# Side-chain swaps in a minibinder for a DUF6292 family protein

The target was a DUF6292 family protein from Streptomycetaceae.

Target sequence: MERLPHEPYINAVISAITAAGHSVGPDTFTQYATHDGEVTLLEAFLDLGGDPHGATSGPGRAGLVWCQTTGWLRGAYYGRGQLGSLDDVFAGHCVLPTPASVAASVREPGGRPRTAAEDTAPAQGPLPTEITAALDQGDMTEDLAARLAAYWPQPH

Starting binder sequence: MNRKEKLKEALIEKLGISEEKAEELLDKYGEDMSDLFDKLVAEGKSKEEIRREMFKYGLQIGFKNYGMKERFEKVIPVFIVFIKFLLKNR

Every structure and change in binding described here was predicted by a computational model, and none was measured.

Step 1. F63L changed Phe63 in the binder's third helix, whose ring lay against the target's Phe45, Val65 and Leu83 and whose backbone hydrogen-bonded to that of Leu83. Predicted binding after the swap was worse than that of the parent sequence (the best design so far), so it was dropped. Leucine touched the target's Leu83 and Leu86 but lost Phe45, Val65 and the backbone bond. It probably filled this hydrophobic patch less well than an aromatic ring.

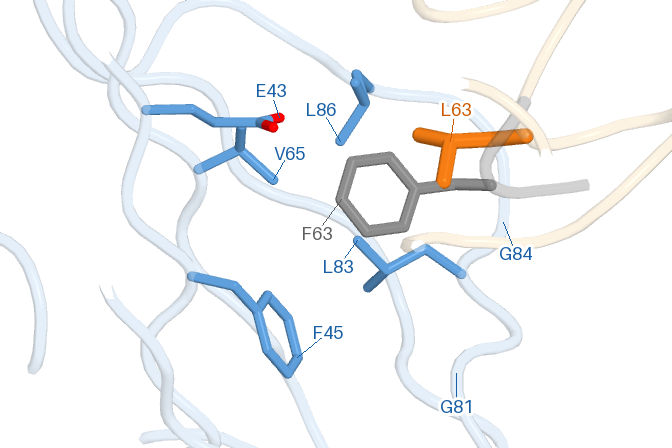
F63L, with the old side chain in gray, the new one in orange and target residues, including Phe45, Val65 and Leu83, in blue. Throughout, dashed lines are the polar contacts of just the one model drawn; a bond that most other predictions lack is treated as absent in the text.

Step 2. L15F, F55S and P77I came together, in helices 1, 3 and 4, where the old residues touched the target's His35, Thr69 and Val39, respectively. This binder was predicted to bind about as strongly as the parent sequence and was set aside. Phe15 reached the target's His35, Glu38 and Val39, Ser55 hydrogen-bonded to Thr69, and Ile77 met His35. The binder's Lys14 lost its hydrogen bond and salt bridge, so gains and losses may have cancelled.

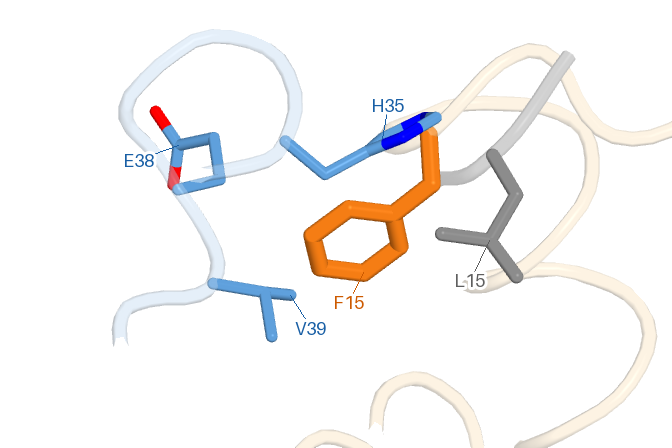
L15F beside the target's His35, Glu38 and Val39.

Step 3. K14R replaced a helix 1 lysine that made a salt bridge with the target's Glu38 and a backbone hydrogen bond to His35. The prediction: no real change in binding, and lysine stayed. Arginine kept only the salt bridge, which suggested that the bond to His35 mattered little.

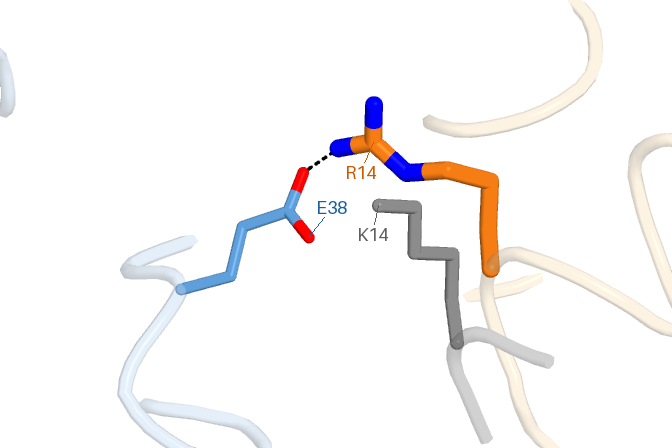
K14R beside the target's Glu38.

Step 4. R52E, K56S and F72M were combined. In helix 3, Arg52 only grazed the target, while Lys56 rested on its Leu73 and paired with its Asp88. In helix 4, Phe72 lay against the target's Phe29, Gln31, Leu41 and Glu43. Carrying these swaps, the modelled complex appeared far less stable than with the parent sequence, and they were discarded. The binder could not be placed reliably, leaving no new contacts to read. Losing a salt bridge and a large aromatic surface were plausible causes, but the swaps could not be separated.

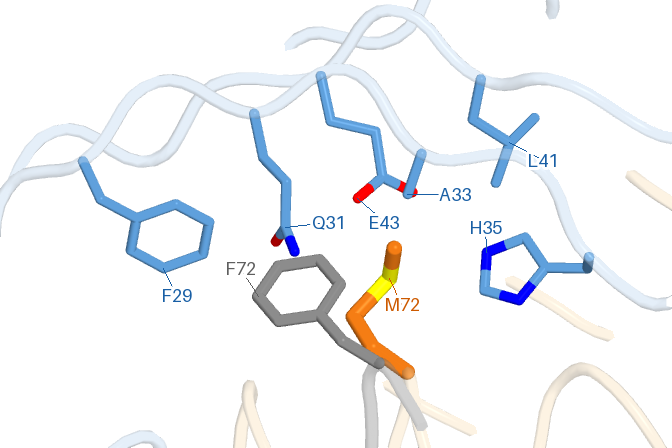
F72M with the target's Phe29, Gln31, Leu41 and Glu43.

Step 5. K64Y altered a helix 3 lysine that only brushed the target's Gln82 and Leu83. Computed binding afterwards was on par with that of the parent sequence, which was retained. Tyrosine made the same glancing contact, so the position probably sat too far out for a ring to help.

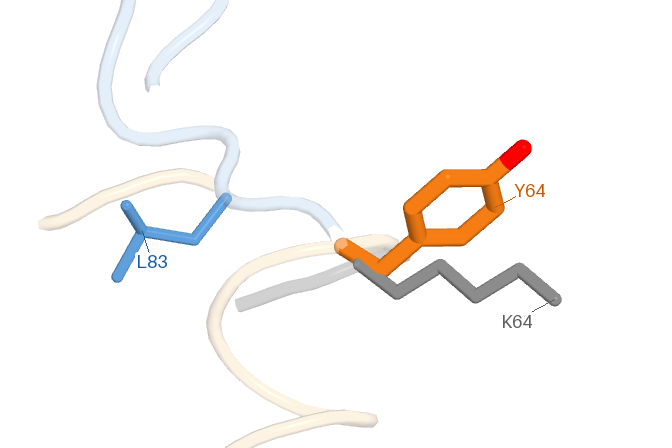
K64Y near the target's Leu83.

Step 6. K14T returned to the binder lysine that contacted the target's His35 and Glu38. This binder was expected to bind about as strongly as the parent sequence and was not kept. Threonine, short and neutral, scarcely reached the target's Glu38 and Val39. The salt bridge therefore looked dispensable too, as ion pairs exposed to water often are.

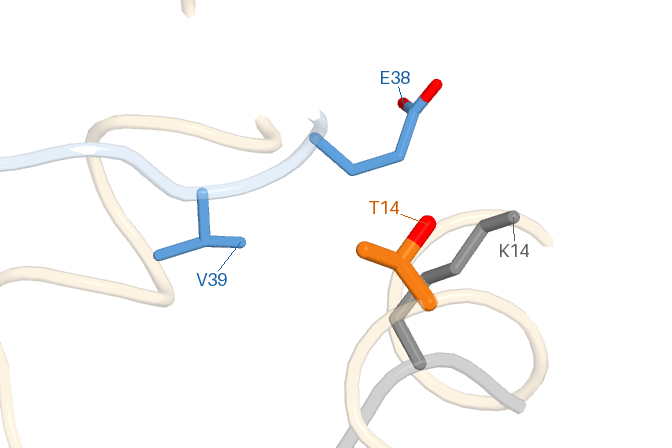
K14T near the target's Glu38 and Val39.

Step 7. R71E reversed the charge of a helix 4 arginine that formed a salt bridge with the target's Glu43. The predicted result: a worse binder, so arginine stayed. Glu71 made no lasting contact with the target. Beyond removing an attraction, the swap may have introduced repulsion from Glu43.

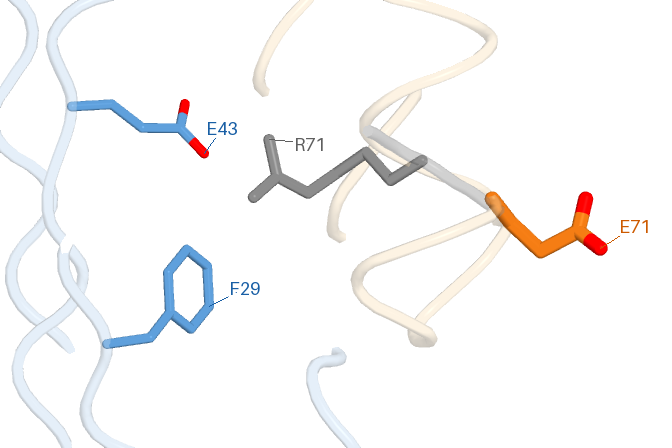
R71E with the target's Phe29 and Glu43.

Step 8. K56E reversed the charge of the helix 3 lysine that lay on the target's Leu73 and paired with Asp88. With this swap, the modelled complex appeared far less stable than with the parent sequence, and it was rejected. No trustworthy binding arrangement emerged. The likely cause was an acid facing the target's Asp88 in place of a salt bridge, which hinted that losing Lys56 had also hurt in step 4.

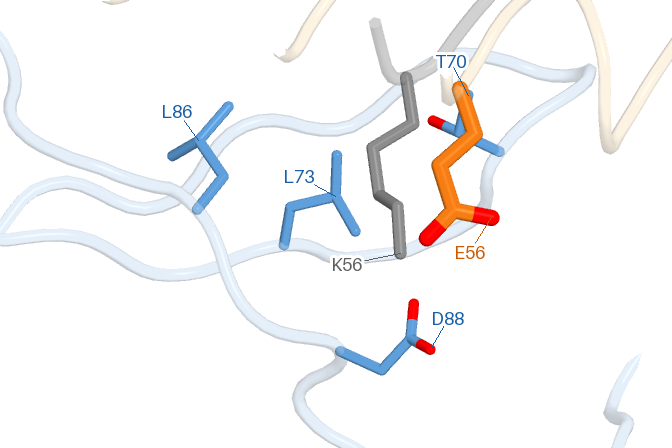
K56E with the target's Thr70, Leu73, Leu86 and Asp88.

Step 9. F63Y added a hydroxyl to the binder ring that sat against the target's Phe45, Val65 and Leu83. Predicted binding was better than that of the parent sequence, and this design became the new parent. Tyr63 preserved those contacts and the backbone bond, reached the target's Phe29, and hydrogen-bonded to Glu43, although the binder's Arg71 lost its salt bridge there. Unlike leucine, tyrosine seemed to suit both the hydrophobic patch and the acid at its edge.

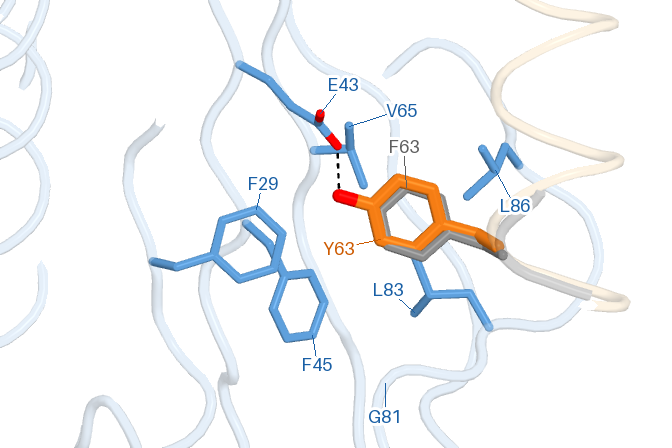
F63Y among the target's Phe29, Glu43, Phe45, Val65 and Leu83.

Step 10. Y57Q replaced a helix 3 tyrosine that had no persistent contact with the target. The resulting binder was predicted to bind about as strongly as the parent sequence and was not carried forward. Glutamine did not engage the target either. Salt bridges appeared elsewhere, from the binder's Arg71 and Lys84 to the target's Glu43 and Glu38, without evident benefit.

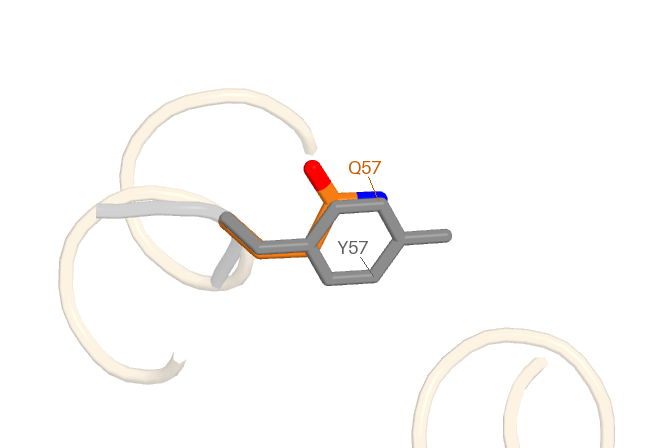
Y57Q, with no target residue near enough to draw.

Step 11. K14F, L15S and R52F were made together. In the current parent, Lys14 skimmed the target's His35 and Asp36, Leu15 leaned on His35, and Arg52 touched Thr70 and hydrogen-bonded to His93. The prediction: a worse binder, and all three were dropped. Phe14 met the target's His35, Ser15 fell out of contact, and Phe52 touched Thr70 and His93 without the hydrogen bond. Losing that bond or the leucine's packing could have been responsible.

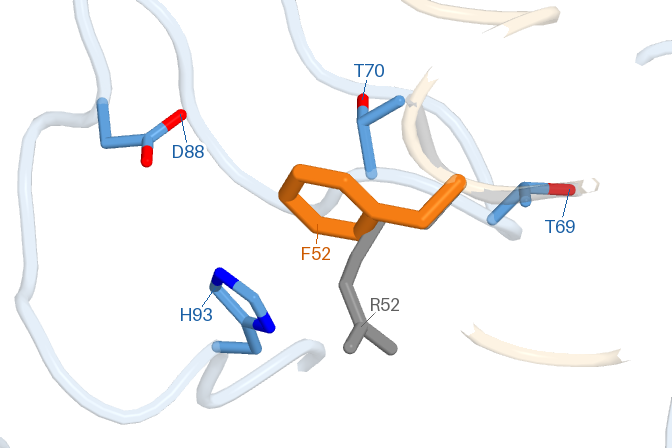
R52F with the target's Thr69, Thr70, Asp88 and His93.

Step 12. F55L exchanged a helix 3 phenylalanine that rested on the target's Thr69. Carrying this swap, the modelled complex appeared more stable, and the design became the parent sequence. Leu55 touched both Thr69 and Thr70 of the target. The binder's Leu59 shifted from the target's Cys67 to Thr70, and its Lys84 gained a salt bridge with Glu38. A smaller aliphatic side chain perhaps fitted the threonines better than a rigid ring.

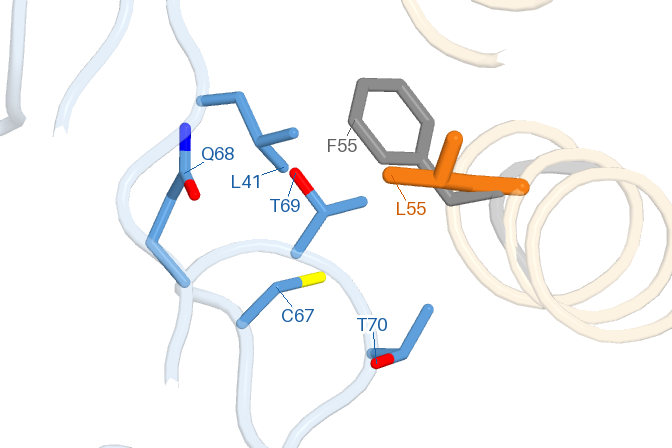
F55L beside the target's Cys67, Thr69 and Thr70.

Step 13. R52S shortened the helix 3 arginine that lay against the target's His93 and hydrogen-bonded to it. Computed binding was worse than that of the parent sequence, so arginine remained. Serine bonded to the backbone of the target's Thr69 instead, and the binder's Leu55 lost its contact with that residue. Reaching His93 with a long, polar side chain seemed to matter, consistent with step 11.

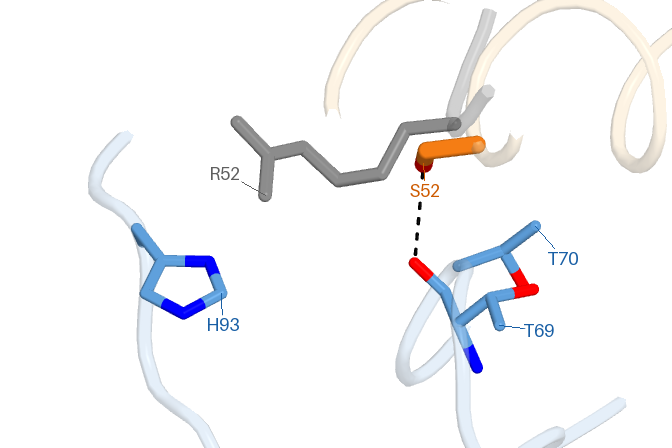
R52S with the target's Thr69, Thr70 and His93.

Step 14. L55M and G58A in helix 3 came with M68R in helix 4. Leu55 had touched the target's Thr69 and Thr70, Gly58 had no regular target partner, and Met68 lay on the target's Phe29. This binder was predicted to bind more strongly than the parent sequence and replaced it. Met55 kept both threonine contacts, Ala58 stayed off the target, and Arg68 held on to Phe29 while adding a hydrogen bond to the target's Gln31. The binder's Leu59 also gained the target's Val65 and Cys67. The new bond, the extra packing or alanine's preference for helices could each have helped, but none was tested alone.

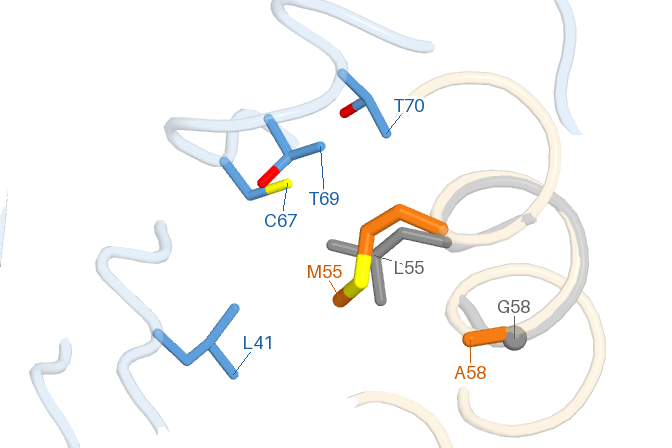
L55M and G58A near the target's Leu41, Cys67, Thr69 and Thr70.

Step 15. Y63D replaced the binder tyrosine that touched the target's Phe29, Phe45 and Val65 and hydrogen-bonded to Glu43 and the Leu83 backbone. The predicted result: a far worse binder, and tyrosine was kept. Asp63 had no stable hold on the target, while the binder's Arg68 moved onto the target's Phe45, Gly81 and Leu83 and lost its bond to Gln31. A short acid probably suited neither the greasy patch nor the neighboring Glu43.

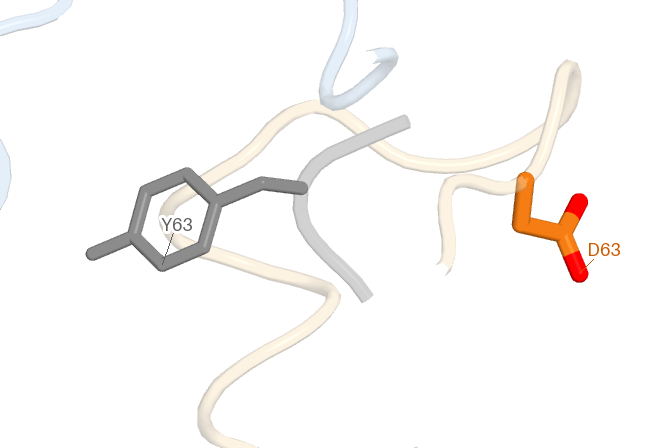
Y63D, with the old binder overlaid on the new pose and no target residue near enough to draw.

The best design overall came from step 14 and was predicted to bind far better than the start. It carried F63Y, F55M (by way of leucine), G58A and M68R.

Final binder sequence: MNRKEKLKEALIEKLGISEEKAEELLDKYGEDMSDLFDKLVAEGKSKEEIRREMMKYALQIGYKNYGRKERFEKVIPVFIVFIKFLLKNR

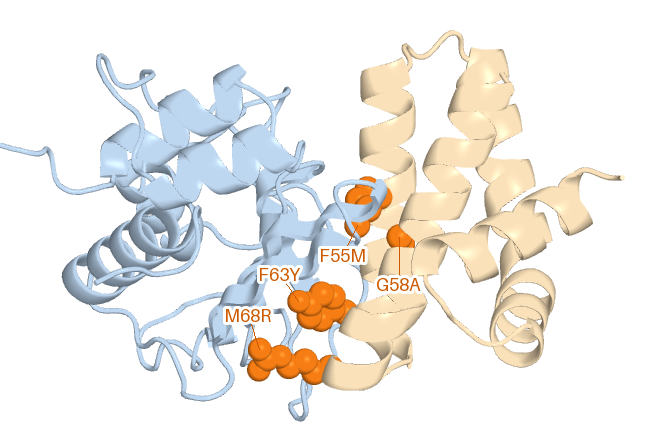
The whole final complex, with the target in pale blue, the binder in pale orange and side chains that differ from the start as orange spheres.

Taken together, the predictions favored an interface carried by binder helices 3 and 4. Position 63 wanted an aromatic ring on the target's Phe45, Val65 and Leu83, ideally a tyrosine that also reached Glu43. Long, basic side chains were favored at 56, facing the target's Asp88, and at 52, reaching His93. At 55, leucine beat phenylalanine beside the target's Thr69 and Thr70, while Met55, Ala58 and Arg68 were supported only as a group. The binder's Leu59 and Phe72 supplied broad packing, though their individual worth was not established. Positions 14, 57 and 64 tolerated the single swaps tried. The predictions argued against removing the ring at 63, shortening Arg52, or placing an acid at binder positions 56, 63 or 71, each close to an acid on the target.